Q: Which surface of the target does this binder cover?

A: The target is a Transposase IS111A/IS1328/IS1533 N-terminal domain-containing protein from Pseudonocardia, possibly just one domain of it. The binder, an antibody Fv, covers several strands, the end of a helix and a proline-rich tail. Every structure and binding effect here is computed by a model, not measured.

Q: The target sequence is: MVDVATHAGERTFEVVAWLSERHLVLYVPEIEAATTAAAMPDAEDAARSLIVDLTGLDPAAVRCEIRLGRARGGLGGPPLPAV

The starting antibody is: VH: QVQLQQSGADLVRPGASVKLSCTASGFTITYKYIHWVKQRPEQGLEWIGRIYPENSYTKYAPKFQDKATLTADTSSNTAYLQLSSLTSEDTAVYYCGRLNFFSSWGQGTTLTVSS VL: DIVMTQSQKLMSTSVGDRVSITCKASQIVNVILAWYQQKPGQSPKPLIYLASFRATGVPDRFTGSGSGTDFTLTINNVQSDDLADYFCLQASTAPLTFGAGTKLELK

Co-folded model of the target and the binder:
């Protein structure tokens, strides 16, 4: 059985989420990649799948910190977290 | 300033192999995807694959799975594209880059495969 | 593979015009779409990402719109410096795929 109490190599990824038309966009700044989800309850699984697909990390080692962002019209890059 | 500097133009014979390099300055490649793209005038841009240098995890387009090998050396901040069993179809300009968001592309490497 | 179709291969325009370049995906890519500009002898230059966000340093006369499968790059008040090839890229699904390009030329 997996020993979750001493799980090493766990990686935390920031995820910025915002609604665009009828889709929730999930942006992962560290790996410069994005995906979509149908709604916020689906967001963590969608973000984890993207990260696993792109990094090859064990899904159990991937932690997502999802923060809401806002689309900015006009100038600049993708929405940033509220910090 | 973020830059990706690629190795110079190369002329090689059919059947040989070549290793193209892509060195980053202004950022560390370790936790950034480095993508490789092939461009030919009549076939446009074709994505070869990407590498995550921290653990060398790679993904290839199916067309390039038996042609290309992506590697990275985090200590030299350099990504590599190796092309094997070269044919005239491999004559192209090859770019490395960070794609999609705050993307940046190398200047390209012209590879000519000629007998 | 997702096919990205730019039905307009060549567009002739005049300085000051408004030009719309289209890109259609064979499958839904939502908003995971980028636009690039390329001039002869140069590497592609980023213009738009996530369908509608301008890359750093890109003038606001360039706008991107669309979602799902149908996308448009609009260039308002075309300048001579805008004469180039324009490509879309979908990054929703590997393999990443590019449109064949639209060349914008001055008539």
């Amino acid at each position: 059985m997996v020993d979750v109490a001493t799980h090493a190599g766990e990686r935390t990824f920031e995820v910025v989420a915002w609604l665009s038309e009828r889709h929730l966009v999930l942006y992962v700044p560290e790996i410069e990649a994005a995906t979509t989800a149908a709604a916020m309850p689906d967001a963590e699984d969608a973000a984890r799948s993207l990260i696993v697909d792109l990094t090859g990390l064990d899904p159990a080692a991937v932690r997502c910190e999802i923060r809401l962002g806002r689309a900015r019209g006009g100038l600049g890059g993708p929405p940033l977290p509220a910090v | 300033q973020v830059q990706l500097q690629q190795s110079g133009a190369d002329l090689v014979r059919p059947g040989a192999s070549v290793k193209l390099s892509c060195t980053a300055s202004g950022f560390t490649i370790t936790y950034k995807y480095i993508h490789w793209v092939k461009q030919r005038p009549e076939q446009g841009l074709e994505w070869i694959g990407r590498i995550y240098p921290e653990n060398s995890y790679t993904k290839y387009a199916p067309k390039f799975q038996d042609k290309a090998t992506l590697t990275a050396d985090t200590s030299s901040n350099t990504a590599y594209l190796q092309l094997s069993s070269l044919t005239s179809e491999d004559t192209a300009v090859y770019y490395c880059g960070r794609l999609n968001f705050f993307s940046s592309w190398g200047q390209g490497t012209t590879l000519t495969v000629s007998s | 593979d997702i096919v990205m179709t730019q039905s307009q291969k060549l567009m002739s325009t005049s300085v000051g015009d408004r030009v719309s370049i289209t890109c259609k995906a064979s499958q839904i890519v939502n908003v995971i779409l980028a636009w690039y500009q390329q001039k002869p002898g140069q590497s592609p230059k980023p213009l738009i990402y996530l369908a509608s966000f301008r890359a750093t340093g890109v003038p606001d006369r360039f706008t991107g719109s669309g979602s799902g499968t149908d996308f448009t790059l609009t260039i308002n008040n075309v300048q001579s410096d805008d004469l180039a090839d324009y490509f879309c890229l979908q990054a929703s699904t590997a393999p990443l795929t590019f449109g064949a390009g639209t060349k914008l030329e001055l008539k």

With residues numbered sequentially along each chain, what sits where?

A: The heavy chain meets target E30 to A34 and the helix end, D53 to G56. The light chain lies over target W18, H23, A34 and T36 and reaches the tail at G77 to P79. This is the initial parent sequence, the running best against which each mutant is compared.

Q: Heavy-chain K32 hydrogen-bonds to the target's E30 backbone, and heavy-chain Y57 rests on target L54, T55 and G56. What do K32->S and Y57->T do together?

A: Computed binding goes down sharply, and the parent sequence stays. The model cannot place this mutant reliably. Both side chains are shorter and may fall short of the target, but their effects cannot be separated.

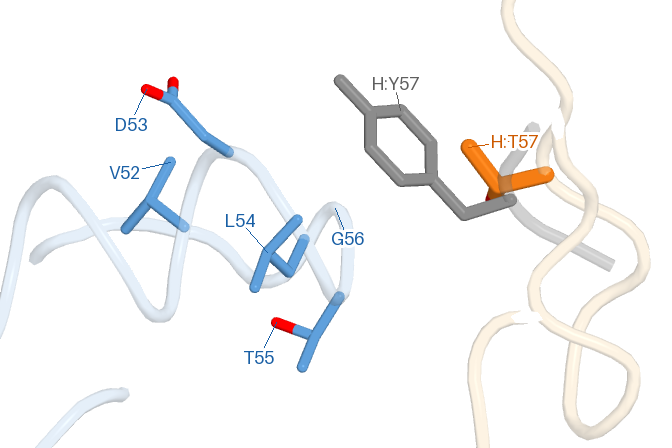
Heavy-chain Y57->T beside target L54, T55 and G56, with the old side chain gray, the new one orange and target residues blue. Throughout, dashed lines are the polar contacts of just the one model drawn; the description keeps to bonds found in a majority of the models.

Q: Heavy-chain F102 only grazes target Y27. What about F102->W?

A: Predicted affinity is essentially unchanged, so F102 stays. The tryptophan lies against target E32, but this extra contact apparently adds little.

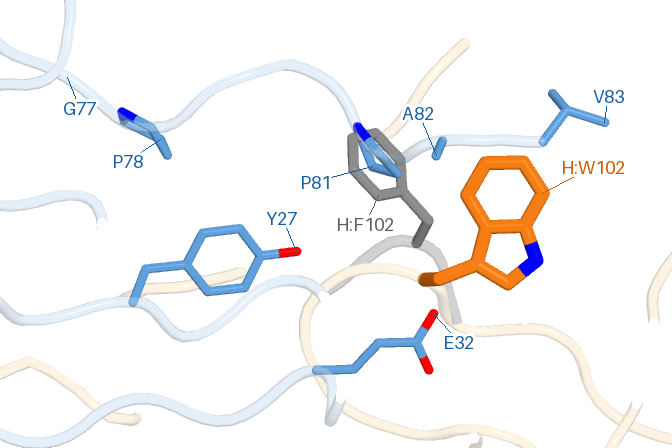
Heavy-chain F102->W near target Y27 and E32.

Q: Heavy-chain R50 forms a salt bridge with target D53 and touches L54, while light-chain F53 lies on target P78 and P79. How does heavy-chain R50->K with light-chain F53->E fare?

A: It is a poorer predicted binder and is set aside. Its position on the target is uncertain. Lysine keeps the charge but lacks arginine's broad hydrogen-bonding group, and glutamate cannot stack on prolines as an aromatic ring can. Either could matter.

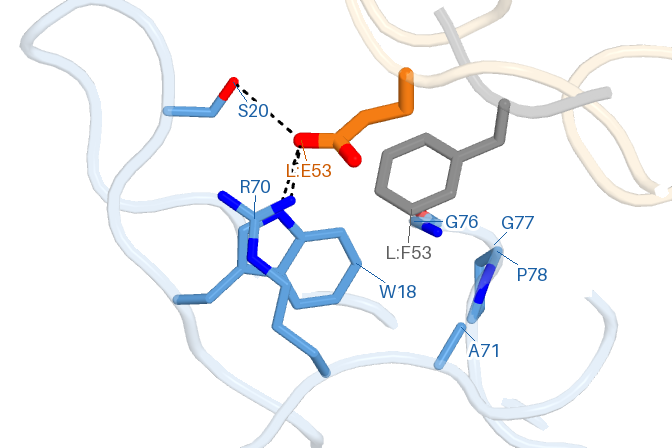
Light-chain F53->E near target W18, G77 and P78.

Q: Suppose heavy-chain Y57->L, on target L54 to G56, is paired with light-chain F53->R, on the tail prolines?

A: Predicted affinity decreases, and neither mutation is kept. No dependable arrangement emerges. Each site gives up an aromatic ring, possibly losing a flat contact surface.

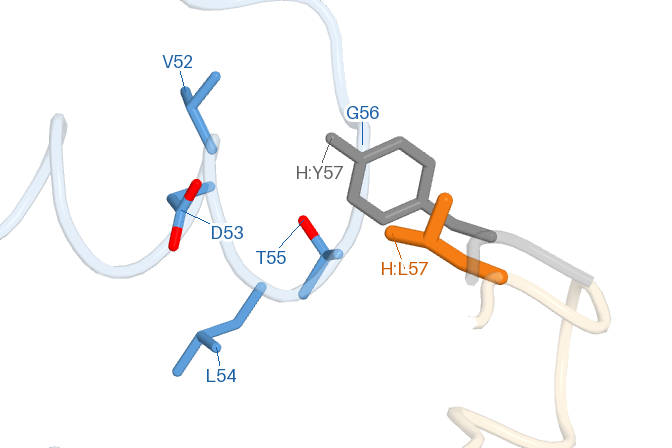
Heavy-chain Y57->L beside target L54, T55 and G56.

Q: Heavy-chain F101 touches target Y27, E32, A33 and A34, and light-chain L50 touches target W18. What follows from F101->Y and L50->N?

A: The pair is expected to reduce affinity and is dropped. The model settles on no clear complex. Both mutations bring polar groups to largely nonpolar contacts, where they may lose water without finding a hydrogen-bond partner.

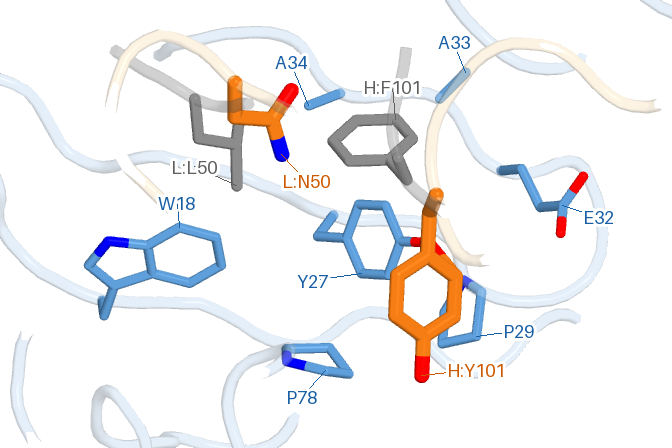
Heavy-chain F101->Y and light-chain L50->N near target W18, Y27 and A34.

Q: Heavy-chain L99 just brushes target E32. What if L99->Y accompanies heavy-chain Y57->N, at the contact with target L54 to G56?

A: Computed binding goes up, and this mutant becomes the parent sequence. Y99 hydrogen-bonds to the target's E30 backbone and lies against I31 and E32, while N57 still touches T55 and G56.

The antibody also shifts. Heavy-chain Y33 trades its hydrogen bonds to the target backbone at L54 and T55 for one at I31. Heavy-chain R50 gains one to the D53 backbone, K32 loses its own to E30, and N100 reaches target A33. The new seating may be what helps, and neither mutation can be credited alone.

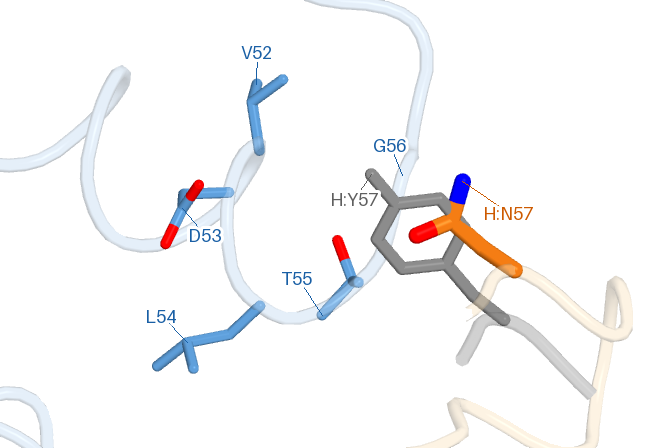
Heavy-chain Y57->N beside target L54, T55 and G56.

Q: Heavy-chain N100 now touches target A33, and light-chain A55 has no consistent contact. What do N100->I and A55->Q give?

A: They give a much poorer predicted binder, which is discarded. Its placement is too uncertain to read contacts from. A branched isoleucine might distort the heavy-chain loop, though the glutamine could also be responsible.

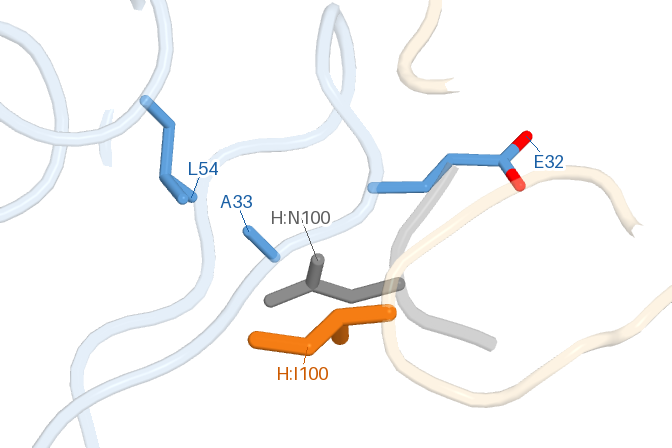
Heavy-chain N100->I near target E32, A33 and L54.

Q: Heavy-chain S103 hydrogen-bonds to target E32, and light-chain L50 now touches both W18 and Y27 of the target. How about S103->H with L50->W?

A: Predicted affinity decreases greatly, so the parent sequence stands. The model finds no convincing fit. Both replacements are bulkier, and crowding at either site is plausible.

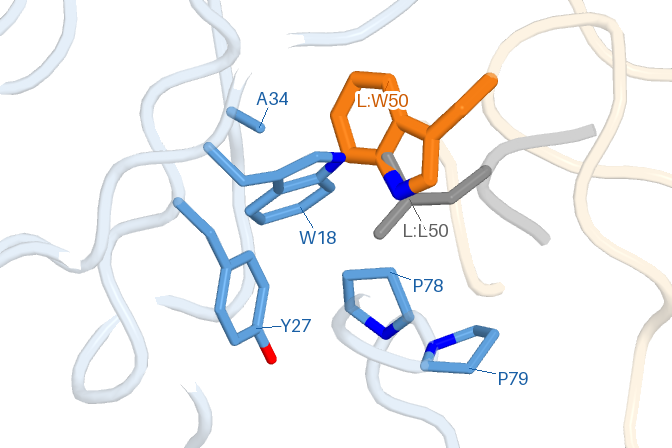
Light-chain L50->W near target W18 and Y27.

Q: And light-chain L50->E alone, at that same contact with W18 and Y27?

A: Computed binding goes down steeply, and leucine stays. Again the complex is poorly defined, but here a single mutation is responsible. A charge probably suits these aromatic rings badly. Together with the paired asparagine and tryptophan mutants, this suggests a preference for a medium-sized nonpolar side chain.

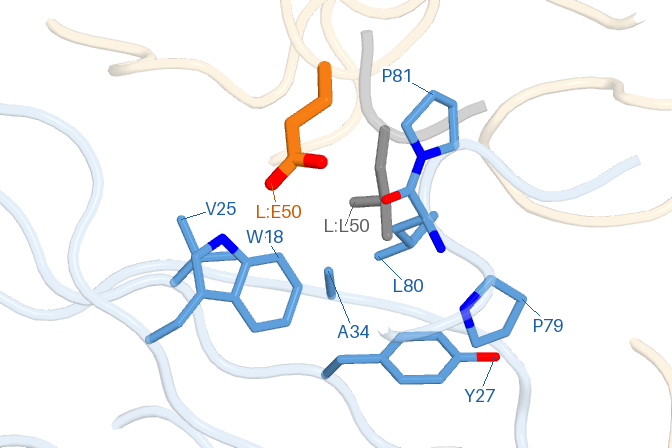
Light-chain L50->E near target W18, V25 and Y27.

Q: Heavy-chain N55 hydrogen-bonds to the target's T55 backbone, and light-chain I32 sits on target A34 and T35. What happens with N55->H and I32->T?

A: This is expected to reduce affinity substantially and is not carried forward. No trustworthy structure results. Histidine may miss the backbone hydrogen bond, or threonine may offer the strand too little nonpolar surface.

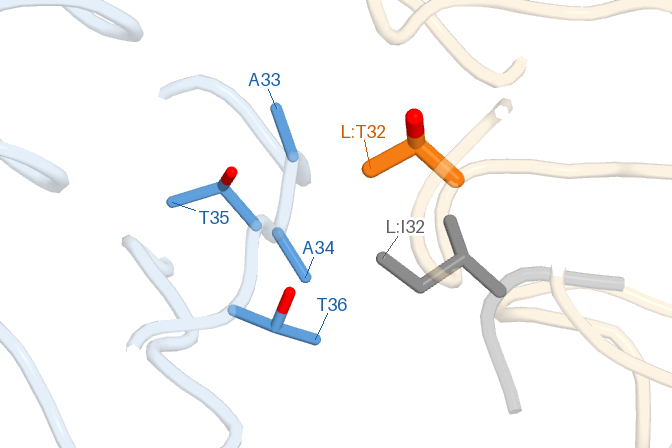
Light-chain I32->T beside target A34 and T35.

Q: Heavy-chain Y99 bonds to the target's E30 backbone and touches I31 and E32. What does Y99->G do?

A: Predicted affinity increases, making this the parent sequence. Glycine hardly reaches target I31 and E32, but heavy-chain K32 recovers its bond to the E30 backbone. Heavy-chain Y33 switches back from the I31 backbone to L54 and T55, and light-chain S67 loses contact with target E21.

The earlier gain evidently does not depend on keeping tyrosine at 99. Glycine may give the loop freedom and let its neighbours settle.

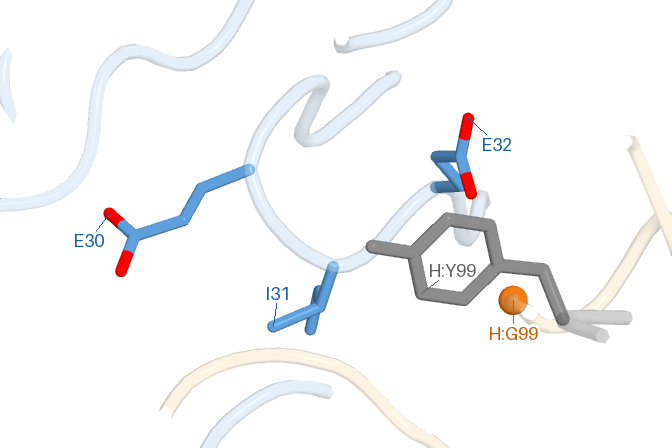
Heavy-chain Y99->G beside target E30, I31 and E32.

Q: What about light-chain I32->F, where isoleucine sits on target A34 and T35?

A: The mutant is a far poorer predicted binder, so I32 remains. The ring keeps those contacts and adds target V25 and T36. Across the interface, however, heavy-chain R50 loses its bond to the target's D53 backbone, Y52 loses a hydrogen bond to target R11, and N57 leaves target G56. The larger side chain may prop the antibody away, gaining locally at the heavy chain's expense.

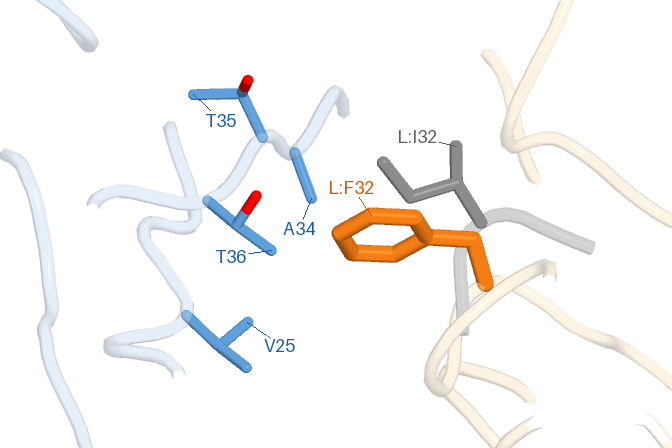
Light-chain I32->F against target V25, A34, T35 and T36.

Q: Heavy-chain R98 makes a salt bridge with target E32. How does R98->N fare?

A: Computed binding goes down, and arginine is retained. The short, neutral asparagine scarcely reaches E32. Light-chain Y49 picks up a contact with target P78, which apparently cannot replace the charge pair.

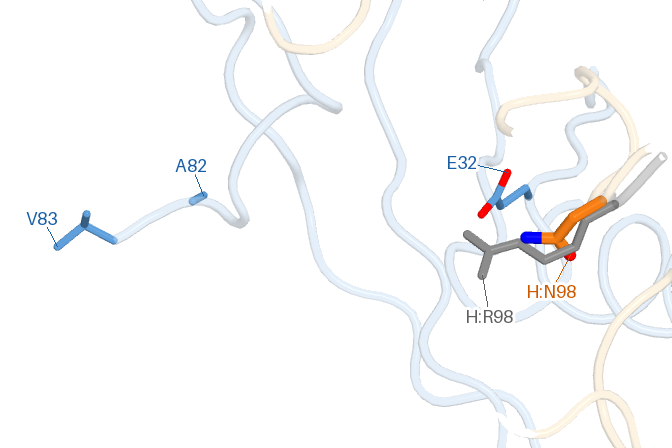
Heavy-chain R98->N near target E32, A82 and V83.

Q: Light-chain S52 makes only glancing contact with target L75. What about S52->I?

A: Computed binding stays about level, and the parent sequence is unchanged. Isoleucine finds no lasting contact, although light-chain Y49 gains contacts with target G77 and P78. Position 52 seems peripheral.

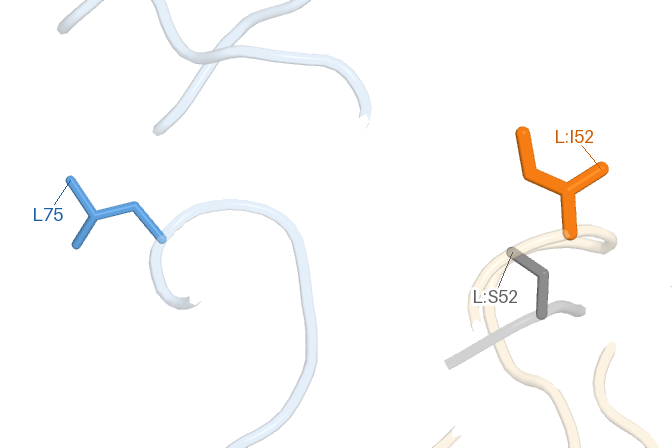
Light-chain S52->I near target L75.

Q: Heavy-chain R98 and S103 both engage target E32, by salt bridge and hydrogen bond respectively. What comes of R98->L with S103->A?

A: Predicted affinity decreases sharply, and both mutations are dropped. Leucine and alanine only skim E32, and neither can bond to its carboxylate. The loss exceeds that from R98->N, consistent with E32 needing both partners, though the different replacement at 98 prevents isolating the serine's share.

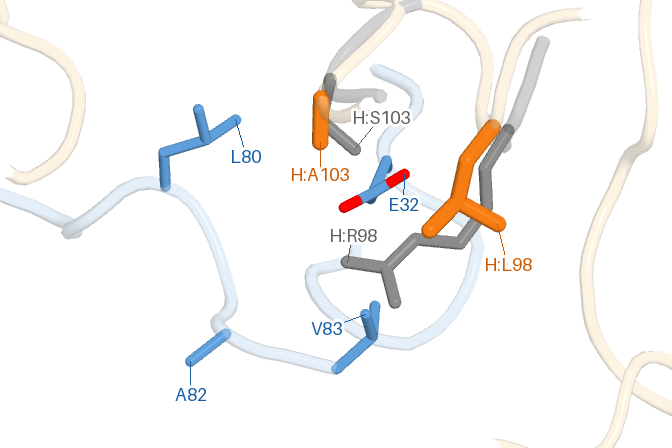
Heavy-chain R98->L and S103->A near target E32 and A82.

Q: Light-chain V31 touches target V25, and light-chain F53 now lies on target W18, G77 and P78. What do V31->R and F53->E do?

A: They are expected to reduce affinity and are left behind. R31 hydrogen-bonds to target S20, but E53 retains only a faint contact with W18. The antibody shifts, and light-chain N30 loses its hydrogen bond and contact with target T36. One new polar bond probably cannot repay these losses. Every mutant lacking F53 has lower predicted affinity, though each carries a second mutation.

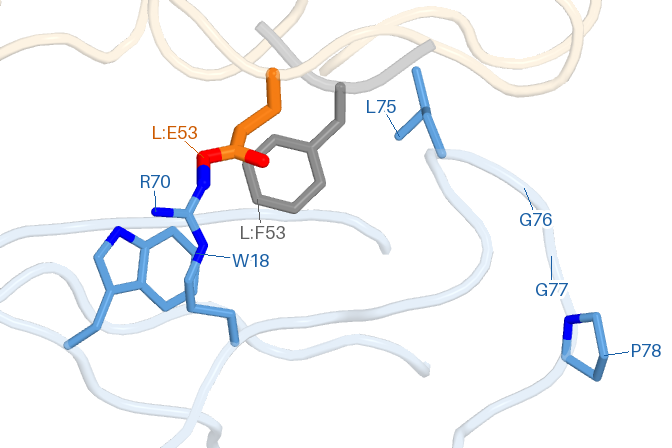
Light-chain F53->E near target W18, G77 and P78.

Q: Heavy-chain Y33 touches target I31 and L54 and hydrogen-bonds to the L54 and T55 backbone. Light-chain A55 has no regular partner. What about Y33->I with A55->F?

A: This is a much better predicted binder and becomes the parent sequence. I33 keeps the nonpolar contacts without the hydrogen bonds, and F55 reaches target P81. On the heavy chain, R50 now bonds to the target's L54 backbone, N100 touches L54, and K59 forms a salt bridge with target D53.

The smaller residue may let its neighbours close around the helix end while the new ring holds the tail. How the gain divides between the two mutations is unknown.

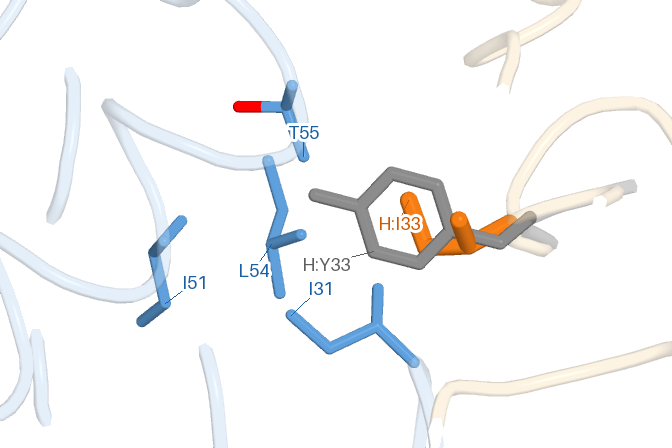
Heavy-chain Y33->I near target I31, L54 and T55.

Q: And heavy-chain I33->L, at that contact with target I31 and L54?

A: Predicted affinity hardly moves, so isoleucine stays. Leucine touches the same two residues. The heavy-chain K59 salt bridge and N100 contact with L54 disappear, while light-chain Y49 gains target Y27. Either aliphatic shape seems acceptable, and that salt bridge may be dispensable.

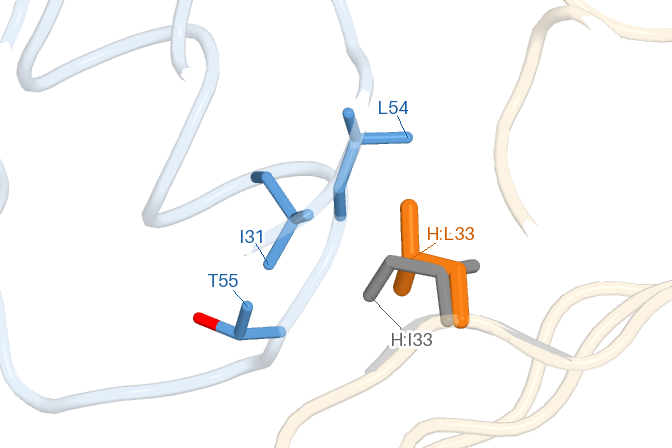
Heavy-chain I33->L near target I31, L54 and T55.

Q: Which design comes out best overall?

A: It carries heavy-chain Y33->I, Y57->N and L99->G with light-chain A55->F. It is a far better predicted binder than the starting antibody, with a confidently modelled interface.

Its sequence is: VH: QVQLQQSGADLVRPGASVKLSCTASGFTITYKIIHWVKQRPEQGLEWIGRIYPENSNTKYAPKFQDKATLTADTSSNTAYLQLSSLTSEDTAVYYCGRGNFFSSWGQGTTLTVSS VL: DIVMTQSQKLMSTSVGDRVSITCKASQIVNVILAWYQQKPGQSPKPLIYLASFRFTGVPDRFTGSGSGTDFTLTINNVQSDDLADYFCLQASTAPLTFGAGTKLELK

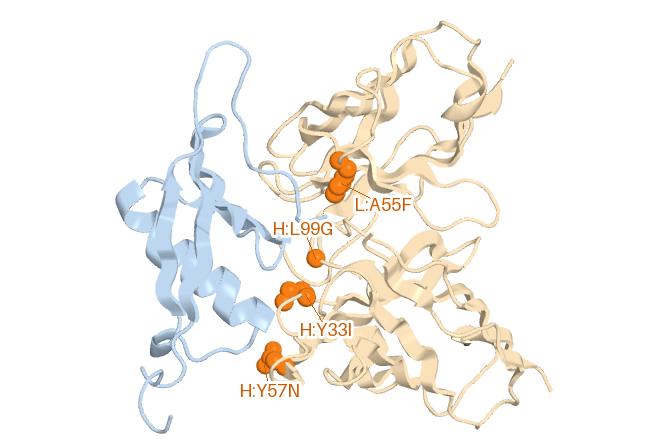
The final complex, with the target pale blue, the antibody pale orange and side chains that differ from the start as orange spheres.

Q: What does this target want from a binder?

A: The predictions favor a positive charge and a small hydrogen-bond donor at target E32, supplied by heavy-chain R98 and S103, with glycine nearby at 99. At target I31 and L54, isoleucine or leucine serves at heavy-chain 33, while heavy-chain R50 and N55 bond to the backbone of the helix end.

Across the strands and tail, the predictions favor well-fitted nonpolar side chains: light-chain L50 on target W18 and Y27, and light-chain I32 on A34 and T35. Aromatic rings appear to suit heavy-chain 101 over target Y27, and light-chain 53 and 55 against the prolines, although that evidence comes only from paired mutations.

The changes to avoid are a negative charge at light-chain 50, a bulky ring at light-chain 32, and stripping target E32 of its polar partners. Extra contacts improve predicted binding only when the rest of the interface can accommodate them.